Designing a nanobody against the TM_0508 macro domain

The target is the macro domain of the uncharacterized Thermotoga maritima protein TM_0508.

Target sequence: AEVRKELEYKGKKIRIVKGDITREEVDAIVNAANEYLKHGGGVAGAIVRAGGSVIQEESDRIVQERGRVPTGEAVVTSAGKLKAKYVIHTVGPVWRGGSHGEDELLYKAVYNALLRAHELKLKSISMPAISTGIFGFPKERAVGIFSKAIRDFIDQHPDTTLEEIRICNIDEETTKIFEEKFSV

Starting nanobody, numbered sequentially along the chain: QVQLQESGGGLEQAGDSLRLSCAASGLTFSDYTMGWFRQAPGKEREFVAYILPGGGLAYYTNSVKGRFTISRDNAKNTVYLQMNSLKPEDTAVYYCARNKNPTRAVLRREDAYWGQGTQVTVSS

Backbone model:
Amino acid sequence: AEVRKELEYKGKKIRIVKGDITREEVDAIVNAANEYLKHGGGVAGAIVRAGGSVIQEESDRIVQERGRVPTGEAVVTSAGKLKAKYVIHTVGPVWRGGSHGEDELLYKAVYNALLRAHELKLKSISMPAISTGIFGFPKERAVGIFSKAIRDFIDQHPDTTLEEIRICNIDEETTKIFEEKFSV
Amino acid sequence: QVQLQESGGGLEQAGDSLRLSCAASGLTFSDYTMGWFRQAPGKEREFVAYILPGGGLAYYTNSVKGRFTISRDNAKNTVYLQMNSLKPEDTAVYYCARNKNPTRAVLRREDAYWGQGTQVTVSS
């Protein structure tokens, strides 16, 4: 993984990374999930292929027992063979032009992923640019939402054990947009 | 190996509250997801709630959400189930459960060690 930008906010390290999220060595990796936790393609598919079927099996049990995961919410499974303790599955919005609360839903998805890691007392988390792939959320618009959610989370949880927050994307385009536009 | 002992069951009336406790013996209680299942007469054992290590994150079956609260005290190796607004359909033997494997986050029936169970009976 290649660190392209490092920032610090109130003692917490924030890193923009180009790399394969399935190879990240962190306490939790974040999956850009759908509401049914069916991890077929994109980041979700890669996570199950690399981590193993336990991730999908636990995801299926969550939905079986509790129903779909509403957009903006996040749930936790084990990470199988990944170099993480947990996968945090967060459900970002599908972009529908910006008039269906997509900004607020993306904010919630990012915030709730951080909140799950906080509740688990983790030290590190790596997340992709949620919703900016096939869900269509504009990448430049998403950067601002990530920044606000991360800053608000840190401000509201000064006691958090989280020390490092990584934004990890495999493609050059997304990585460059975050590298150029992300600020705290 | 692990020993799980439930307590706190009894006969209650609809609308009442009851708190179940589960004392765990053995090593590394704080590393494991803990939870509760229940089994009504003639039915299979069903999921009620589980709580992940660290104690800040819990999940519930839909029929108890908002009425039941799971919590844990890692210093006492104890998990609790606070059951409010009891209904006759909550009548069951309640089983404390622990994941067999500390790397598993989700507590599943097939992956658990069990206590002996405690009877909760709710009359109308």

All structures and binding effects described here are computed, not measured.

1. What happens with the CDR2 substitutions G56->S and L57->F? Prediction: the design comes out far behind the start, which remains the incumbent. Binder G56 only grazes target E119, while L57 rests against target V76, R116, E119 and L120. The variant has no reliable pose. Phenylalanine may be too bulky here, but the two effects cannot be separated.

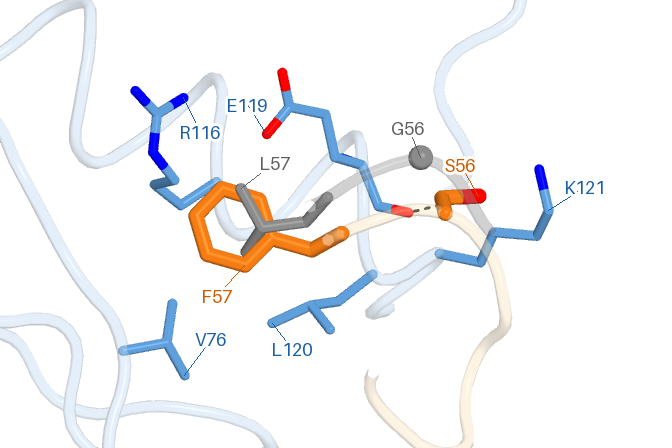
L57->F and G56->S near target V76, R116, E119 and L120, with old side chains gray, new ones orange and target residues blue. Throughout, dashed lines are the polar contacts of just the one model drawn; the text goes by what most predictions agree on, which may be fewer bonds.

2. How do L52->P and Y59->D fare in CDR2? Prediction: far behind, without a dependable pose. In the incumbent, L52 covers target V76 and L120, and Y59 lies against target R66 and V75, hydrogen-bonding to the V76 backbone. Proline could distort the loop, and aspartate offers little nonpolar surface.

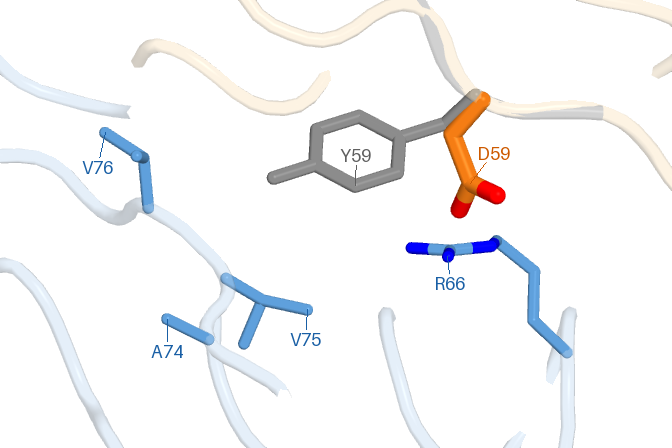
Y59->D, overlaid on the earlier pose, near target R66, V75 and V76.

3. What about L57->R with V106->Y in CDR3? Prediction: this design trails the incumbent by a wide margin. Binder V106 nestles against E58, R61 and I62 of a target helix, its backbone hydrogen-bonded to E58. With this valine and L57 both enlarged, no convincing pose emerges, perhaps through crowding.

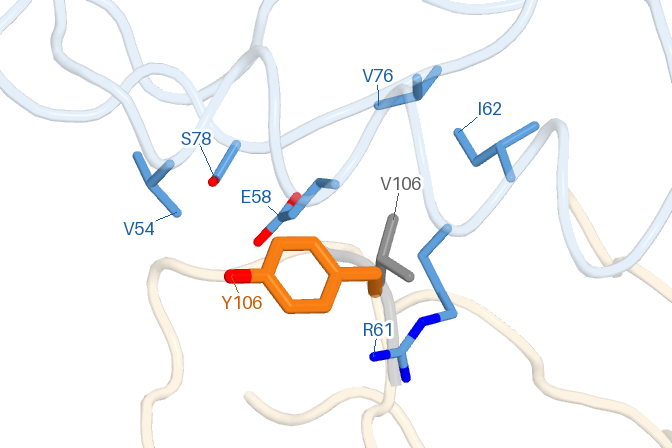
V106->Y, overlaid on the earlier pose, near target E58, R61 and I62.

4. Suppose Y59->D is paired with R108->K? Prediction: the pair comes out behind. D59 forms a salt bridge with target R66 but gives up tyrosine's contacts with target V75 and V76. K108, like the arginine, stays against target R61, and binder V106 loses its hydrogen bond to target E58. The new charge pair apparently cannot cover the losses.

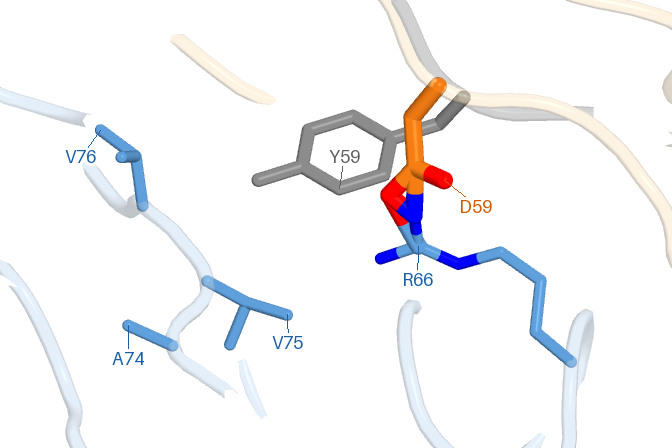
Y59->D near target R66, V75 and V76.

5. Where do G56->Q and T103->I leave the design? Prediction: behind the incumbent. Both replaced residues scarcely reach the target. Q56 now leans on target E119, and the backbone of I103 hydrogen-bonds to target S78, so the contacts do not explain the setback.

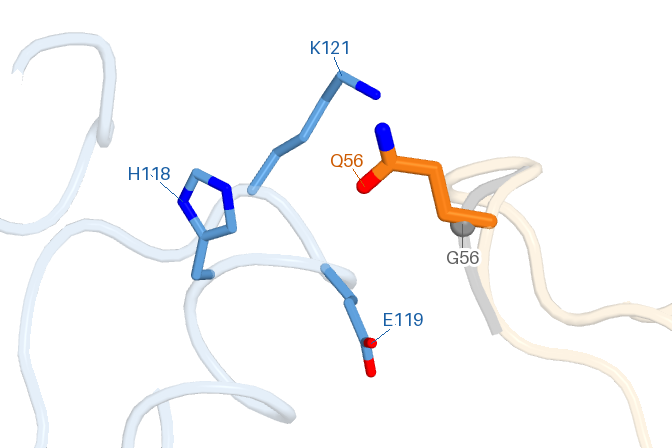
G56->Q near target H118, E119 and K121.

6. What follows from R104->N and E110->R in CDR3? Prediction: the design falls behind. Binder R104 lies against target V54, which the shorter asparagine only brushes. Binder E110 forms a salt bridge with target R61, whereas R110 finds no lasting partner, plausibly because the two positive charges repel.

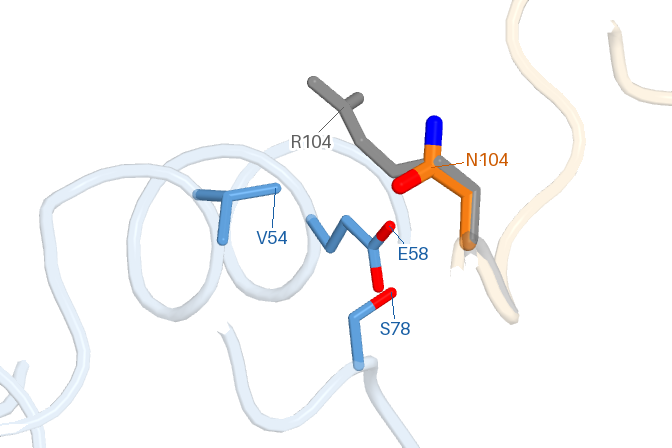
R104->N near target V54, E58 and S78.

7. And G54->Q together with G56->Q? Prediction: the design comes out ahead and becomes the incumbent. These CDR2 glycines hardly touch the target. Q54 now hydrogen-bonds to target Y86 and meets L120 and K121, while Q56 lies along target E119 and K121. The broader contact seems to outweigh the loss of binder V106's hydrogen bond to target E58. Since Q56 also appears in design 5, it does not guarantee a gain.

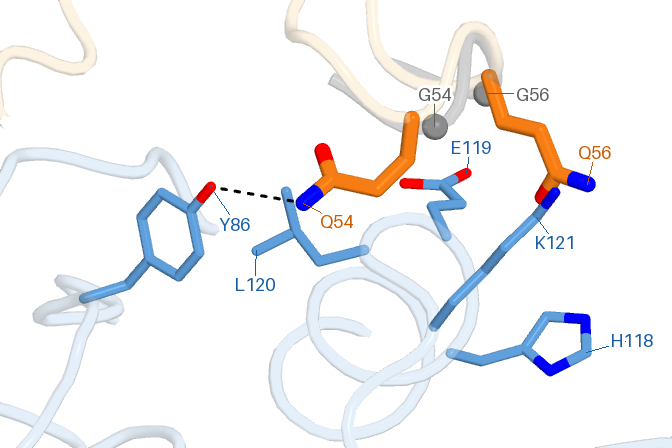
G54->Q and G56->Q near target Y86, E119, L120 and K121.

8. What do Y59->M and R108->N do? Prediction: they put the design ahead, and both are carried forward. M59 lacks tyrosine's hydrogen bond to the target V76 backbone, but touches target V75 as well as R66. N108 replaces a like-charge encounter with target R61 by a hydrogen bond. Binder R104 and A105 gain contacts with target E58, while Q54 loses its partners. Either relieved repulsion or methionine's flexible fit could account for the gain.

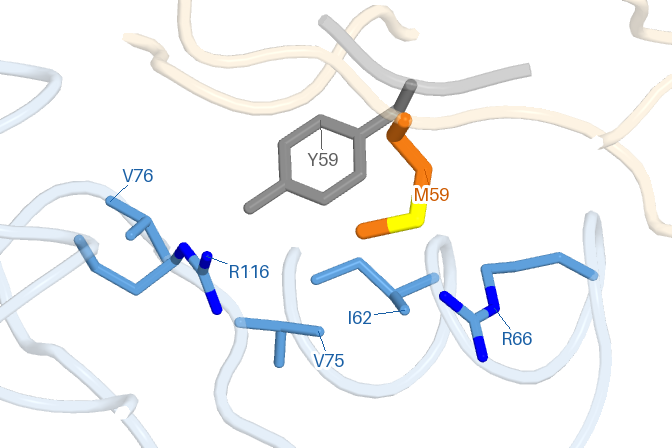
Y59->M near target R66, V75 and V76.

9. How does Q54->I with R109->Y compare? Prediction: it comes out behind. I54 reaches target K121, where Q54 has no steady contact. Binder R109 sits near target R61 and forms a salt bridge with target E65; tyrosine drops that bridge and merely skims R61. Binder R104 also leaves target E58. The CDR3 losses may dominate.

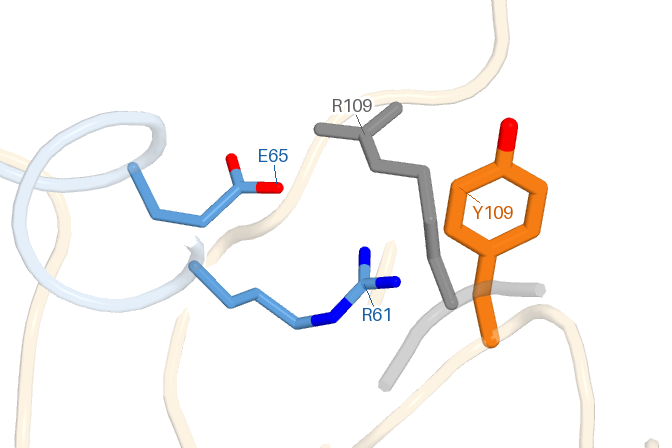
R109->Y near target R61 and E65.

10. What does R109->P do alone? Prediction: it finishes about level, and the incumbent stays. Proline settles against target R61, but the bridge to target E65 goes, as do binder E110's bridge to R61 and R104's contact with target E58. Closer packing and less repulsion may offset those losses.

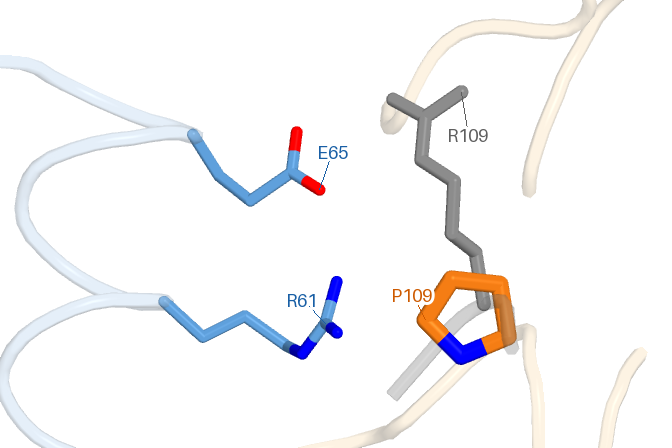
R109->P near target R61 and E65.

11. What comes of Q54->N and M59->Y? Prediction: the incumbent stays ahead. Unlike Q54, N54 hydrogen-bonds to the backbone of target E119 and L120. Y59 regains its bond to the target V76 backbone but lacks methionine's contact with target V75. With design 8, this suggests that nonpolar fit at 59 matters more than the hydrogen bond, though neither design isolates it.

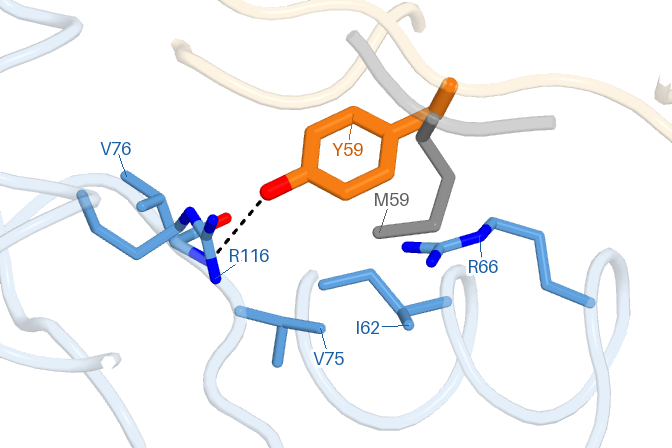
M59->Y near target R66, V75 and V76.

12. How does A105->V perform in CDR3? Prediction: this substitution comes out ahead, giving a new incumbent. Valine keeps alanine's backbone hydrogen bond to target E58 and its contacts with target T77, S78 and Y86, and also reaches V76. Its extra methyl groups probably fill space against the target strand, although binder N62 loses a bond to target R66 and V106 loses contact with target T77.

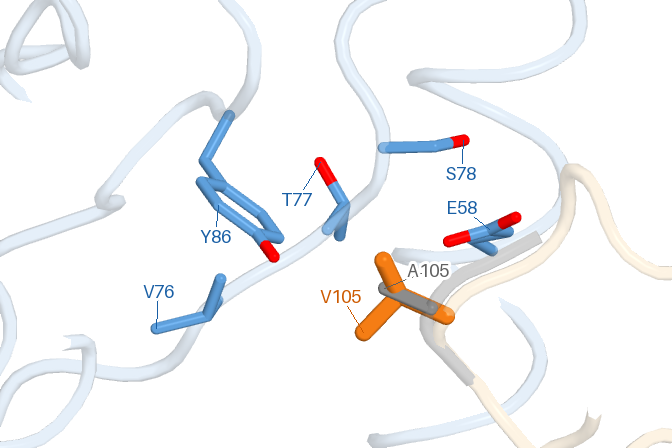
A105->V near target E58, V76, T77, S78 and Y86.

13. What is the effect of Y50->L in CDR2? Prediction: the design drops far behind. Binder Y50 only brushes target I62 and V76, and leucine holds no steady contact. Binder M59 also comes off target V75, and V105 off target V76, although R104 gains a salt bridge with target E58. The tyrosine likely supports its neighbours.

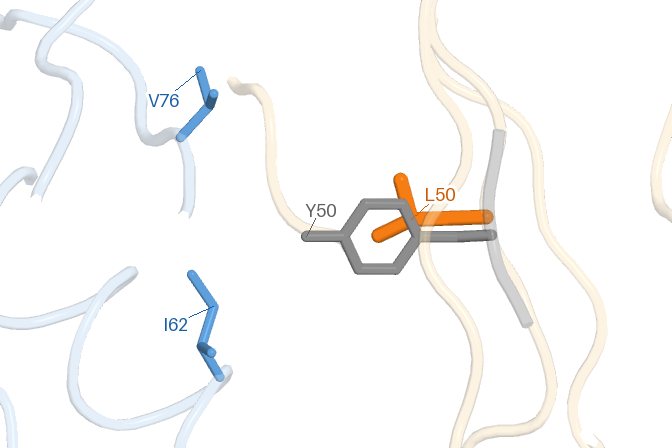
Y50->L near target I62 and V76.

14. What about N108->E with E110->W? Prediction: the result lies far behind the incumbent. E108 turns a hydrogen bond with target R61 into a salt bridge, while W110 abandons the existing bridge and barely reaches R61. Binder M59 and V105 lose their contacts with target V75 and V76. Moving the acid, or adding a bulky ring, may shift the binder's seating.

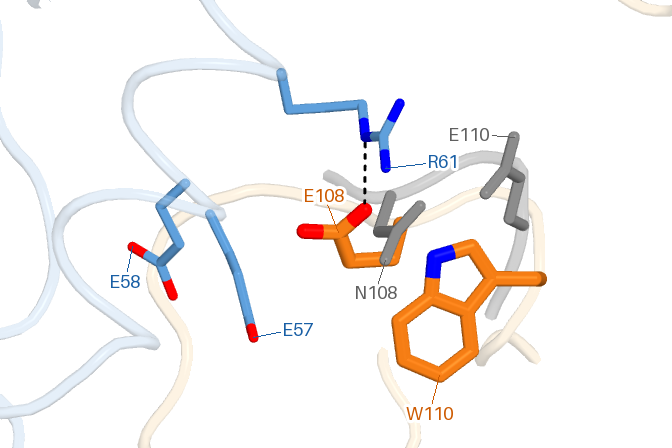
N108->E and E110->W near target E57, E58 and R61.

15. Where does R109->G land? Prediction: behind. Glycine loses the bridge to target E65 and touches nothing steadily, though binder T61 and N62 gain bonds to the target backbone. Proline loses the same bridge and holds level, so the difference may be proline's packing on target R61 or its stiffening of the loop.

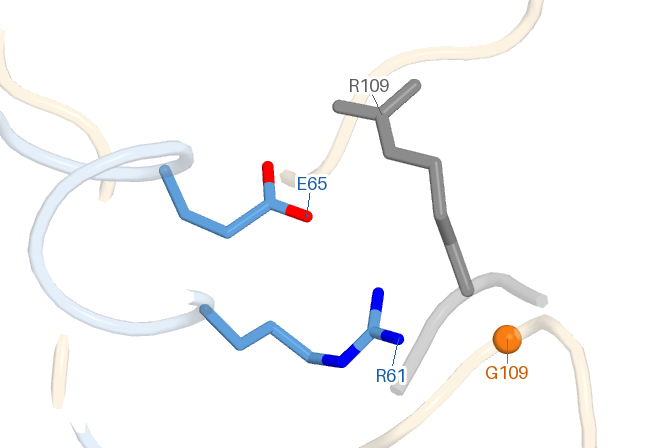
R109->G near target R61 and E65.

16. How do Y50->W and R104->G fare? Prediction: they come out far behind. W50 loses even tyrosine's light contact with the target. Binder R104 lies across target V54 and E58 and forms a salt bridge with E57; glycine retains only a faint touch on E58. As in design 13, binder M59 leaves target V75, so both substitutions may contribute.

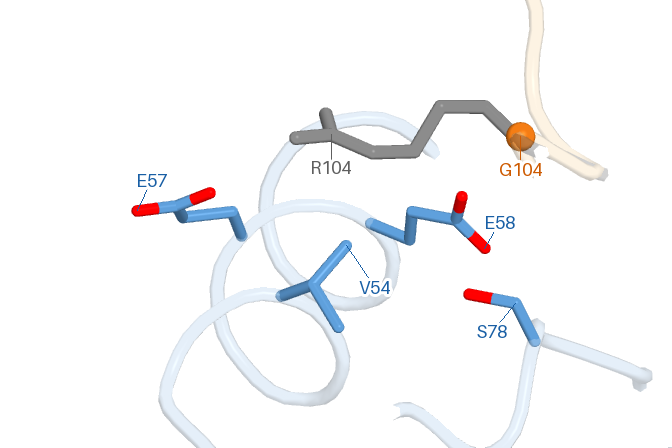
R104->G near target V54, E57 and E58.

17. What does L57->R do by itself? Prediction: the incumbent remains far ahead. Arginine forms a salt bridge with target E119, but surrenders leucine's contacts with target V76 and L120 and brings positive charge near target R66 and R116. Lost hydrophobic packing and repulsion probably outweigh the bridge.

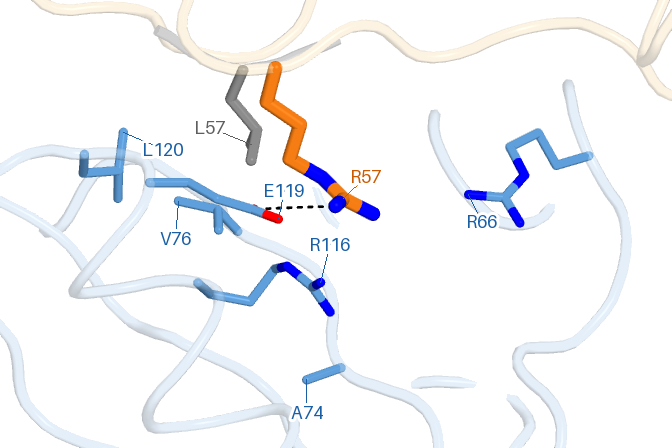
L57->R near target R66, V76, R116, E119 and L120.

18. What happens with V106->Y and R109->H? Prediction: the design comes out far behind, with no trustworthy pose. The substitutions replace the valine fitted against target E58, R61 and I62 and the arginine paired with target E65. Position 109 tolerates other changes better, and Y106 also accompanies the lost pose in design 3, making tyrosine the likelier cause, though it is never tested alone.

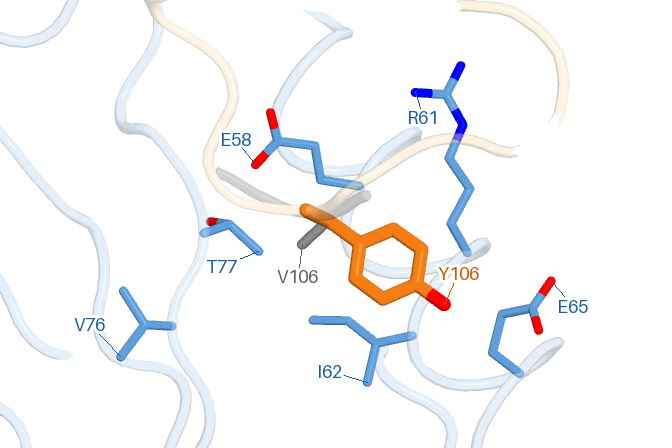
V106->Y near target E58, R61 and I62.

The best design overall is design 12, carrying G54->Q, G56->Q, Y59->M, A105->V and R108->N. It comes out far ahead of the start in the prediction, with a confidently modelled interface.

Final sequence: QVQLQESGGGLEQAGDSLRLSCAASGLTFSDYTMGWFRQAPGKEREFVAYILPQGQLAMYTNSVKGRFTISRDNAKNTVYLQMNSLKPEDTAVYYCARNKNPTRVVLNREDAYWGQGTQVTVSS

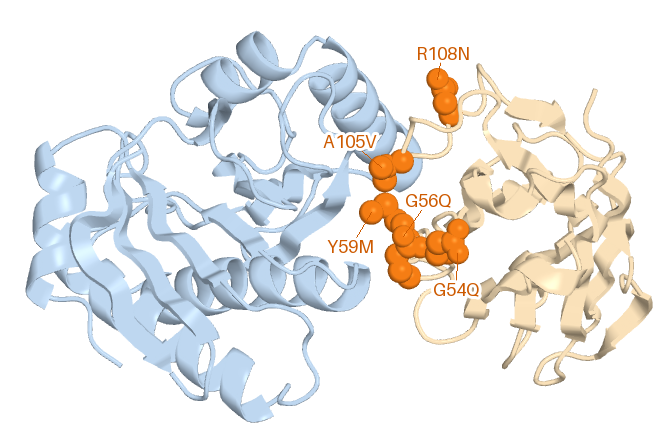
The final complex, with the target pale blue, the binder pale orange and side chains that differ from the start as orange spheres.

What does this target want from a binder? The predictions favor moderately sized nonpolar side chains at the centre: binder L57 against target V76 and L120, M59 against target V75 and R66, V105 against target V76 through S78 and Y86, and V106 against target E58, R61 and I62. Both binder valines also anchor their backbones to target E58, and binder Y50 appears to support this packing.

Around that centre, the predictions favor complementary polar groups: binder R104 for target E57, and neutral N108 with acidic E110 for target R61. Binder R109 pairs with target E65, which framework F37 and F47 also contact, though proline serves about as well at 109. Glutamines at binder 54 and 56 are favored as a pair, with Q56 finally resting on target L120.

The predictions argue against arginine at binder 57, leucine at 50, glycine at 109 and, less certainly, aromatic rings at 57 or 106 and replacement of R104 or E110. In these models, a new salt bridge does not make up for lost nonpolar packing.